# Shaping a minibinder against a CheW-like domain

The target is a CheW-like domain-containing protein from Thiotrichales, and the sequence used here may be a single domain of it.

Target sequence: MLFVIFHVGDDRYVVDAKKVIEVVPLVKLSNFPNTANYVAGLCNYRATPVPVIDICCLLDGVMSRAVMSTRILLVKYTDYSDHEHHLGLIVEHATETISLEIECFHRSVQQSSENNYVSNMMTDERGIIQWVDVDRLLSQHDCDVLYGSPTEPEV

The binder has 69 residues and starts as: GDEQKEAIIEAVKRYIKEEMPEFPRISPIEVEPDENDPDYYRARVTLYLYPDDDDEDNMLRMSFLFLKQ

Modelled complex:
């Protein structure tokens, strides 16, 4: 199975390459007002505005550095209502991929239901690798802010 | 010009060979004006994990920006 590797500080994370539409350079983003602090803005991808989040900010509370190795992963994001969206992920050191068997990953026994987007990990000669589930990155509230809520009754 | 586009292609090939050697085959590199910033070229390439397999599960799409000369 092909994975894209990225970094948050000294820690390595992977995402399923099948979820990745394209790896693009870090571009200047349009402002997206009234969003969570990890929302970096909007980018245009093929004439469509796509929300972009900063993974370093989401996972570690520290903004990513705007350096040459910092890239945007354009991913397929499926919400809990099975609606597909495009989502941009700002990631650091996105210069590596790895092919791994799923059996290399072990489920963490200390999982929290609130932070369940990293539930599987492995160890190699360089340390721990954590598997990020793209579809679990956003809460329902944040998904509704970025893509709009379903129609709600007005009272 | 055409000379810069050829230099861009060679720079992208070199980058992939040095930084992503796990991909033995790449698509032709397409160099076009960037749709969002007229000062840039965008180079697009598909990287294939296997020489004889075009399976979408075994590929990665990338792009790069280069300032026009």
């Amino acid at each position: 199975m092909l994975f894209v590797i990225f970094h948050v500080g000294d820690d390595r994370y992977v995402v399923d390459a099948k979820k990745v539409i394209e790896v693009v350079p870090l571009v200047k983003l349009s402002n997206f007002p009234n969003t969570a602090n990890y929302v970096a803005g909007l980018c245009n991808y093929r004439a469509t505005p796509v929300p972009v989040i900063d993974i370093c900010c989401l996972l570690d509370g520290v903004m990513s550095r705007a350096v040459m190795s910092t890239r945007i992963l354009l991913v397929k994001y499926t919400d809990y209502s099975d609606h597909e969206h495009h989502l941009g992920l700002i990631v650091e050191h996105a210069t590596e991929t790895i092919s791994l068997e799923i059996e290399c990953f072990h489920r963490s026994v200390q999982q929290s239901s609130e932070n369940n987007y990293v539930s599987n990990m492995m160890t190699d000669e360089r340390g721990i690798i954590q598997w990020v589930d793209v579809d679990r990155l956003l809460s329902q509230h944040d998904c509704d802010v970025l893509y709009g809520s379903p129609t709600e009754p007005e009272v | 010009g055409d000379e810069q586009k050829e230099a861009i292609i060679e720079a992208v090939k070199r980058y992939i060979k040095e930084e992503m050697p796990e991909f033995p085959r790449i698509s032709p590199i397409e160099v076009e004006p960037d749709e969002n910033d007229p000062d840039y070229y965008r180079a697009r390439v598909t990287l294939y994990l296997y020489p004889d397999d075009d399976d979408e599960d075994n590929m990665l799409r990338m792009s790069f920006l280069f300032l026009k000369q």

The site centres on the target strand containing I21 to V24, with K18 and P25 at either end. Around it lie target residues L2, V4, N44, R46, R71 and T95 to S99.

All structures and verdicts on binding here come from computation, and none has been checked by experiment. Each variant is built on the best design so far, called the template, and compared with it. Mutations always refer to the binder, and target residues are labelled as such.

## 1. E19H+E35D

E19, in the binder's first helix, grazes target T95, while loop residue E35 hydrogen-bonds to the backbone of target R46. The variant is expected to be a weaker binder.

H19 keeps the marginal contact, but D35 finds no steady partner. Aspartate is one carbon shorter than glutamate and probably cannot reach. The starting design remains the template.

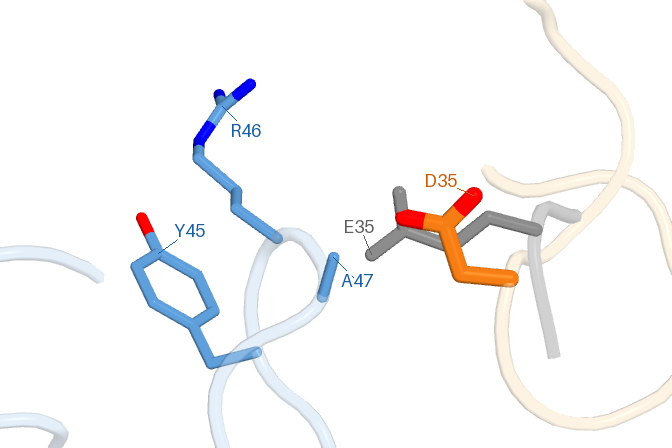
E35D near target Y45, R46 and A47, with the old side chain gray, the new one orange and target residues blue. The close-ups each come from a single predicted structure, whose polar contacts are dashed; the discussion ignores those that don't recur across predictions.

## 2. M20N+R61L

Loop residue M20 brushes target T95 and T97. R61, in the binder's third strand, rests against target E22 and pairs backbones with target V23. A much weaker binder is expected.

L61 preserves those contacts, and N20 hydrogen-bonds to target T97. However, binder E22 loses its own bonds to that threonine, and F23 leaves target L2. New contacts with target T95 and R71 do not compensate. Asparagine may displace a better partner, while leucine removes a positive charge beside an acidic residue.

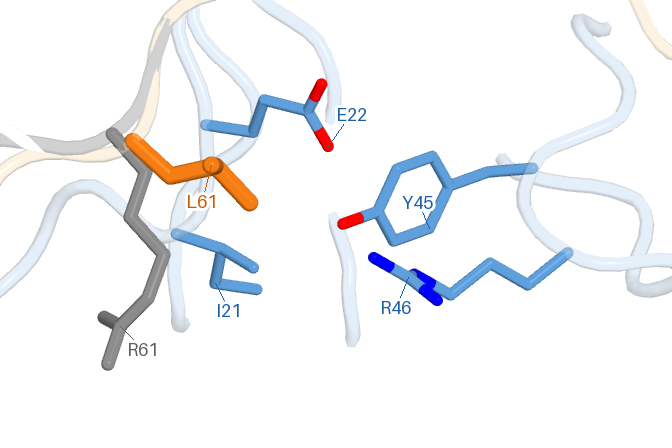
R61L beside target I21, E22, Y45 and R46.

## 3. F23Y+S63I

F23 lies in a loop against target L2 and T97. S63, on the third strand, hydrogen-bonds to target E22 and pairs backbones with target V23. This variant is expected to bind far more weakly.

The model cannot place it reliably, so its contacts are unknown. Isoleucine lacks serine's hydroxyl and could crowd the paired strands, while tyrosine brings a polar group toward a leucine. Either might be responsible.

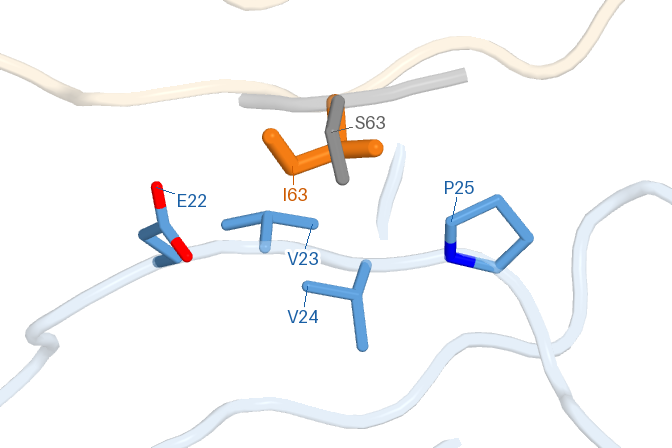
S63I with target E22, V23, V24 and P25.

## 4. D57E+M62F

Loop residue D57 leans on target K18, and M62 in the third strand sits against target V23. The prediction is for a weaker binder.

Both replacements keep the same partners, so the contacts do not explain the decline. A rigid ring may fit less comfortably than flexible methionine.

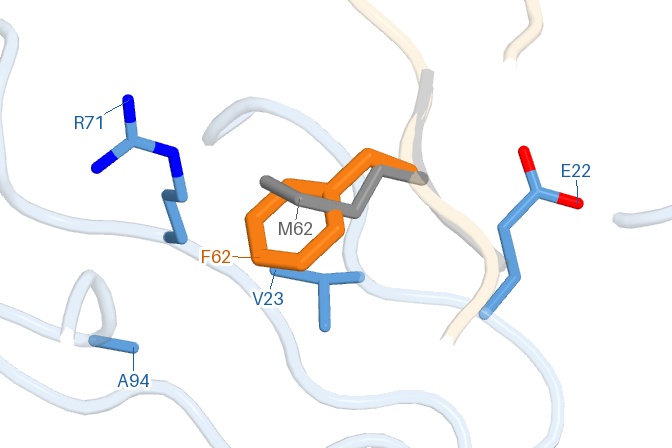
M62F among target E22, V23, R71 and A94.

## 5. E22Q+N36R

Binder E22 hydrogen-bonds to both the side chain and backbone of target T97. N36, in another loop, bonds to the backbone of target N44. Expected binding falls sharply.

Q22 keeps only the side-chain bond, and R36 turns to target S30. Both loops thus give up a hold on the target's backbone, a plausible cost because such bonds demand precise geometry.

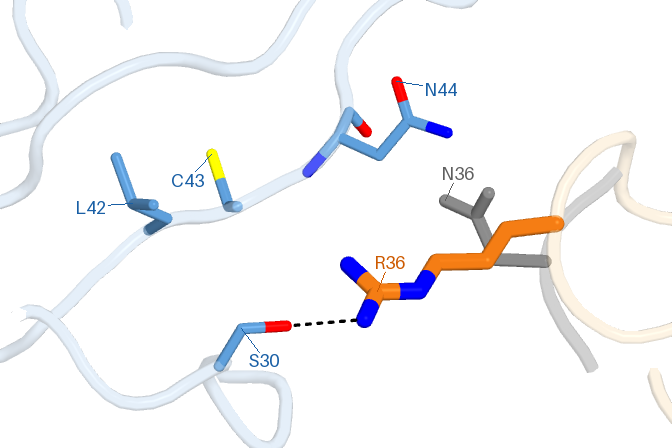
N36R near target S30, L42, C43 and N44.

## 6. E35D+R44H

E35 bonds to the backbone of target R46. R44, on the binder's second strand, forms a salt bridge with target E22, despite lying near the positive target R46. The pair is expected to make a weaker binder.

D35 again loses contact, and H44 only skims target E22. Short, mostly uncharged histidine seems a poor substitute for arginine, though its effect cannot be separated from that of E35D.

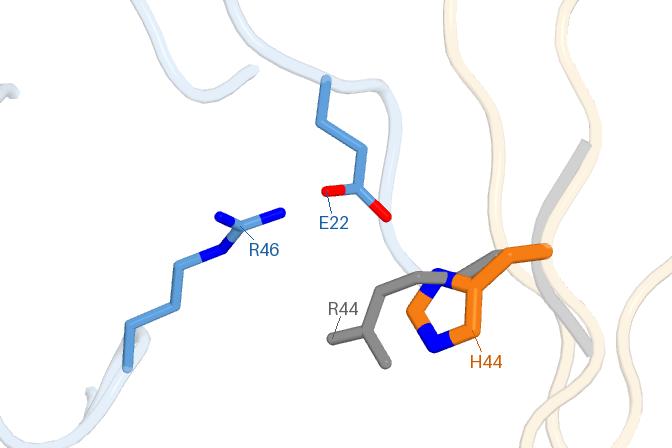
R44H with target E22 and R46.

## 7. E35D+D57N+F64V+L65Y

E35 holds the backbone of target R46, and D57 meets target K18. On the third strand, F64 lightly touches target P25 and R71, while L65 rests on that proline. The result is expected to be a far weaker binder.

No dependable binding geometry emerges. E35D has already appeared in weaker variants, and tyrosine may be too large at position 65, but neither is isolated here.

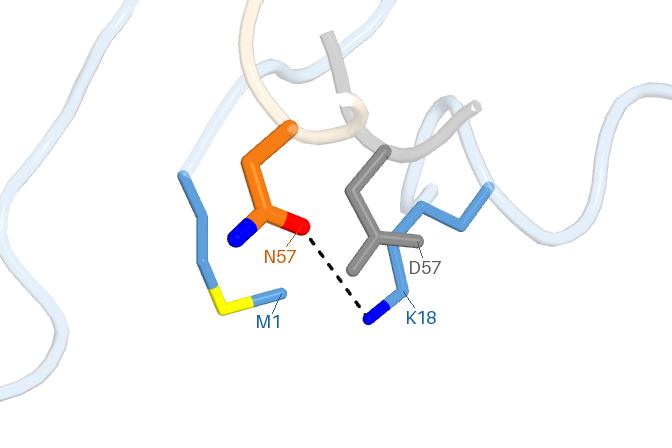
D57N near target M1 and K18.

## 8. N36S+R44A+M59W+R61H

N36 bonds to target N44, and R44 bridges to target E22. M59 grazes target L2, while R61 contacts target E22 and V23. Compared with the template, this is expected to be a weaker binder.

S36 retains only a faint contact, and A44 has no steady one. W59 gains nothing from its bulk, and H61 preserves arginine's contacts. The lost hydrogen bond and salt bridge are the likeliest causes.

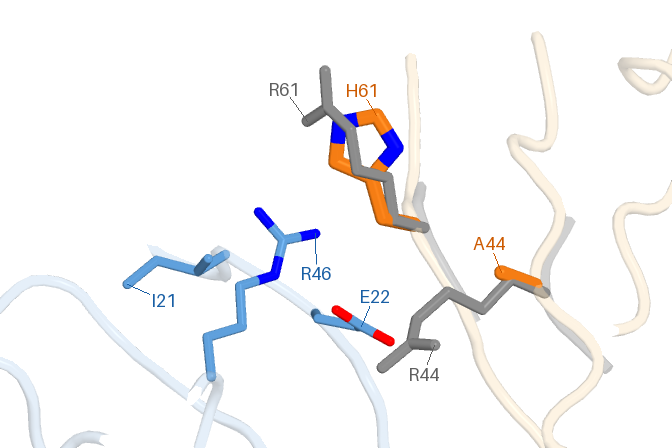
R61H and R44A around target I21, E22 and R46.

## 9. Y15Q+F64V

Y15, in the first helix, brushes target R71 and T95, and F64 brushes target P25 and R71. Expected binding is essentially unchanged.

Q15 still grazes target R71 and V64 target P25, while E35 gains contacts with target N44, Y45 and A47. Neither aromatic ring appears essential in this setting. The starting design stays as the template.

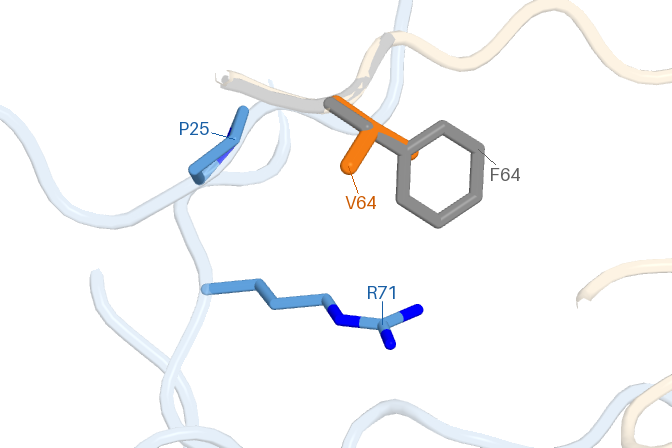
F64V beside target P25 and R71.

## 10. Y15F+F23I+I29V+L49A

Y15 makes light contact with target R71 and T95, and F23 lies against target L2 and T97. Loop residue I29 has no steady partner, while L49, in another loop, touches target L2. This variant is expected to be a stronger binder and becomes the template.

F15 keeps its light contacts, V29 stays away, and A49 still meets target L2. I23 merely skims target T97. Added contact therefore does not explain the gain. Every replacement is smaller, so the binder may settle more easily, but no single mutation can take the credit.

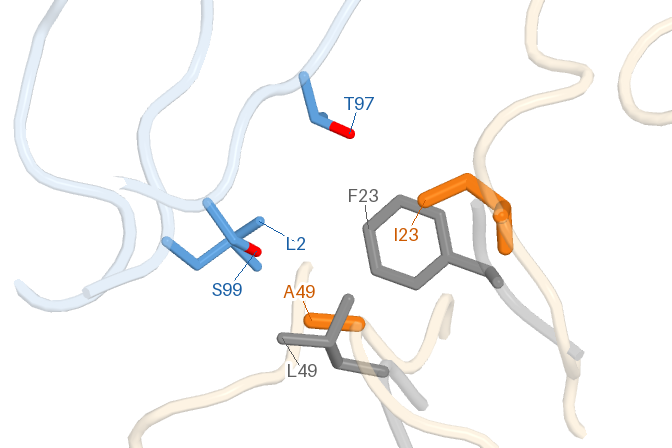
L49A and F23I near target L2, T97 and S99.

## 11. M20L+Y50K

In the new template, M20 rests on target T95, and loop residue Y50 grazes target S99. Together, these mutations are expected to give a weaker binder.

L20 touches target T95 and E96, and N36 gains contacts with target N44, but K50 has no steady partner. Losing tyrosine may matter, or branched leucine may fit less well than methionine despite touching more.

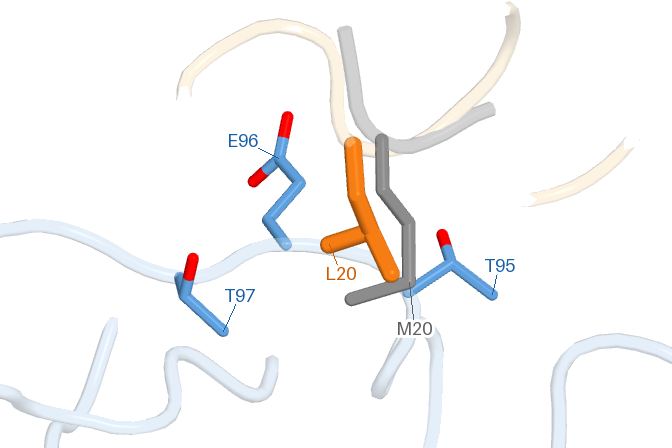
M20L beside target T95, E96 and T97.

## 12. M20A+R44K

M20 sits against target T95, and R44 forms the salt bridge to target E22. Here the expectation is a much weaker binder.

A20 hardly reaches the threonine, although F15 now presses against it. K44 loses steady contact despite keeping the positive charge, which suggests that the bridge needs arginine's reach and broad, forked tip.

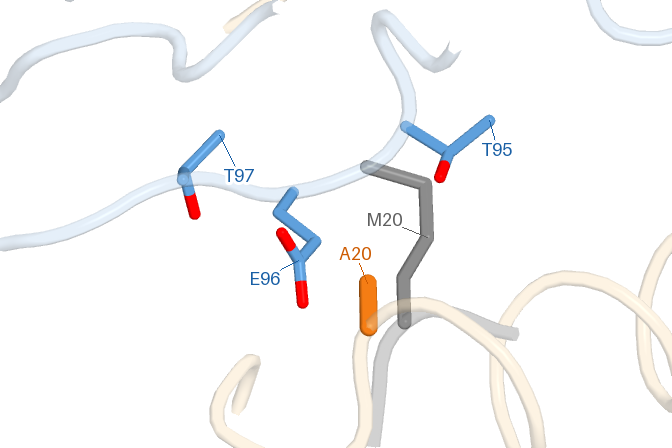
M20A beside target T95, E96 and T97.

## 13. E19L+E35Q+R42K+R44Q

E19 grazes target T95, and E35 now only brushes target R46. On the second strand, R42 skims target E22, V24 and P25, while R44 supplies the salt bridge. The variant is expected to bind much more weakly.

L19 settles against target T95, Q35 loses contact, and Q44 scarcely meets target E22. K42 takes over the salt bridge, but R61 now lies near target R46, a like charge. A bridge from another position apparently cannot offset these changes.

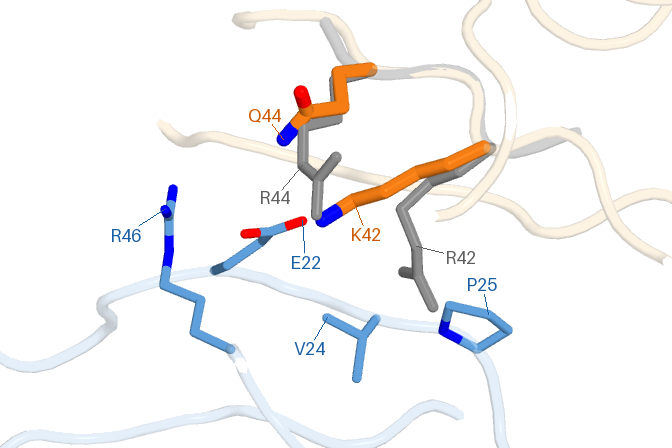
R44Q and R42K near target E22, V24, P25 and R46.

## 14. F15W+E19G+E22D+L65F

F15 lightly touches target R71 and T95, and E19 grazes the latter. Binder E22 hydrogen-bonds to target T97, and L65 rests on target P25. A far weaker binder is the expected result.

Its position on the target is uncertain. Glycine could loosen the helix, aspartate could fall short of the threonine, and the larger rings could crowd their surroundings. As in variant 7, an aromatic residue at 65 accompanies a large decline.

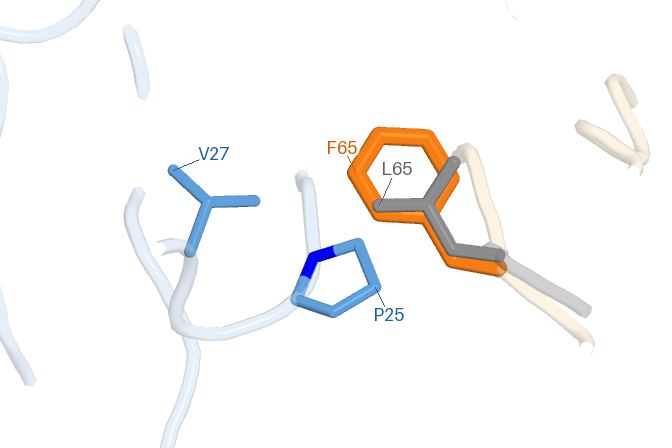
L65F with target P25 and V27.

## 15. I23Y+Y50S+R61D+F64N

I23 and Y50 brush target T97 and S99, respectively. R61 contacts target E22 and V23, and F64 now lies against target R71. This combination is expected to be a much weaker binder.

The model finds no trustworthy arrangement. Aspartate at 61 would put a negative charge beside target E22, making repulsion a reasonable suspect. Tyrosine at 23 also featured in variant 3, which was similarly hard to place.

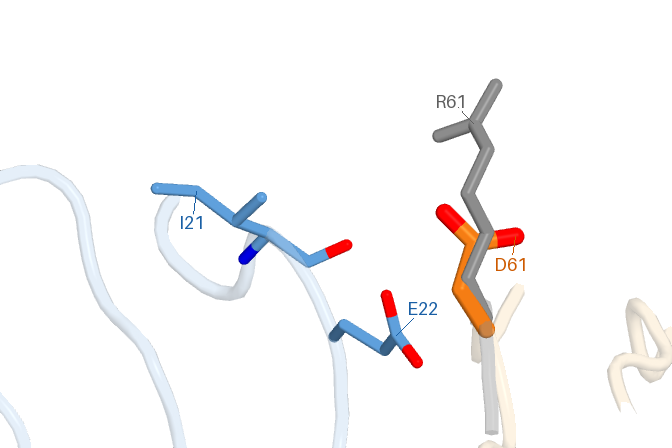
R61D near target I21 and E22, with the variant overlaid on the template's pose.

## 16. M59I+F66Y

Both positions belong to the third strand. M59 grazes target L2 and A17, while F66 has no steady target contact. A stronger binder is expected, and this variant becomes the template.

I59 keeps the same faint contacts and Y66 makes no steady ones, so the interface offers no direct explanation. Isoleucine favors strands and may steady this one, although the tyrosine could also contribute.

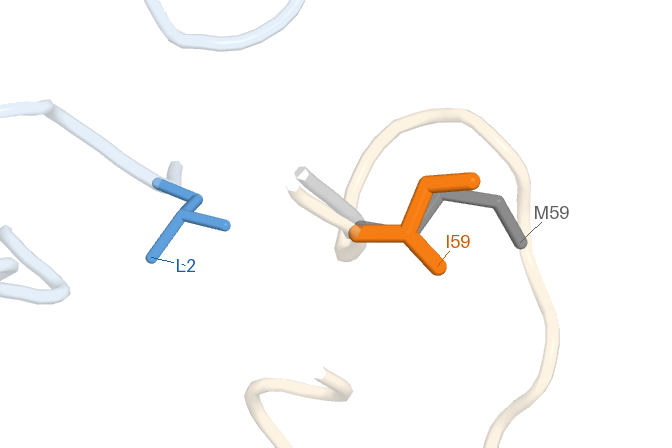
M59I beside target L2.

## 17. D57N+L65I

D57 leans on target K18, and L65 on target P25. The variant is expected to bind about as well as the template, which is retained.

Both contacts survive. Position 57 seems not to need a negative charge, and 65 accepts another aliphatic residue of equal size. Since D57N is tolerated here and F64V was in variant 9, suspicion for variant 7 shifts toward L65Y and E35D.

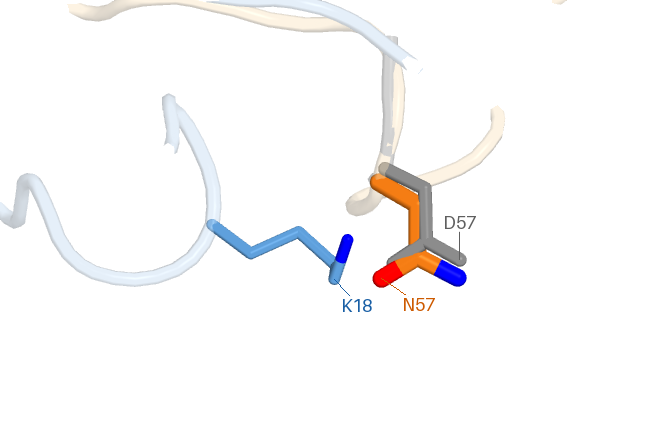
D57N next to target K18.

## 18. N36H+R44H

N36 lies against target N44 and hydrogen-bonds to its backbone, while R44 bridges to target E22. The expected outcome is a far weaker binder.

H36 keeps the contact but loses the bond, and H44 only grazes the glutamate. Staying close is probably not enough when the polar interactions disappear.

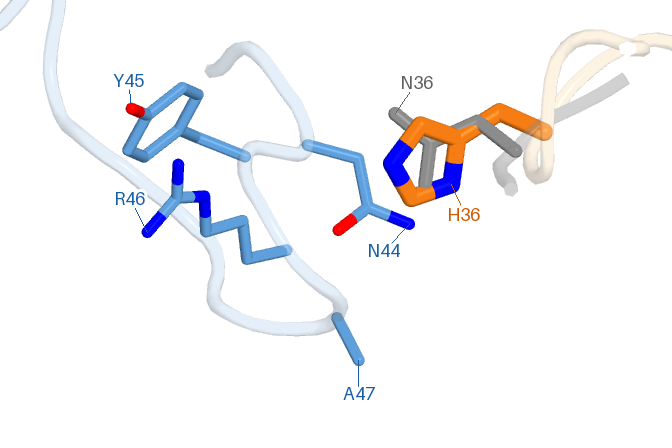
N36H near target N44, Y45, R46 and A47.

## The resulting design

Variant 16 is the best overall, carrying Y15F+F23I+I29V+L49A+M59I+F66Y. It has a confidently modelled interface and is expected to be a much stronger binder than the starting design.

Final sequence: GDEQKEAIIEAVKRFIKEEMPEIPRISPVEVEPDENDPDYYRARVTLYAYPDDDDEDNILRMSFLYLKQ

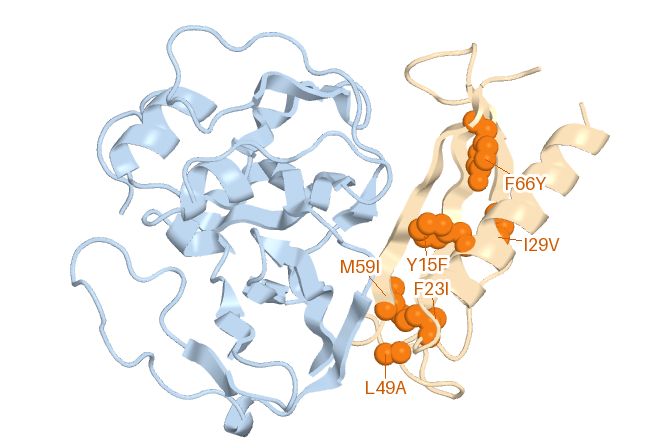
The final complex, with the target pale blue, the binder pale orange and side chains that differ from the start as orange spheres.

## What this target wants

The predictions favor a binder strand that pairs with target V23 through the backbones of R61 and S63. Nonpolar side chains flank this pairing: L60 meets target V4, V20 and V23, M62 meets target V23 and R71, and F64 also meets target R71. Leucine or isoleucine at 65 suits target P25.

Polar partners complete the modelled interface. The predictions favor arginine at 44 and serine at 63 for target E22, glutamate at 22 for target T97, and asparagine at 36 for the backbone of target N44. M20 rests on target T95, Y50 hydrogen-bonds to target S99, and a small alanine at 49 suffices beside target L2.

They disfavor replacing R44, disturbing the hydrogen bonds of E22 or N36, shortening E35, or introducing an acid at 61, tyrosine at 23 or a ring at 65. Because mutations were always combined, these preferences remain inferences. The predicted gains came from conservative or size-reducing changes that left the central strand pairing and salt bridge intact.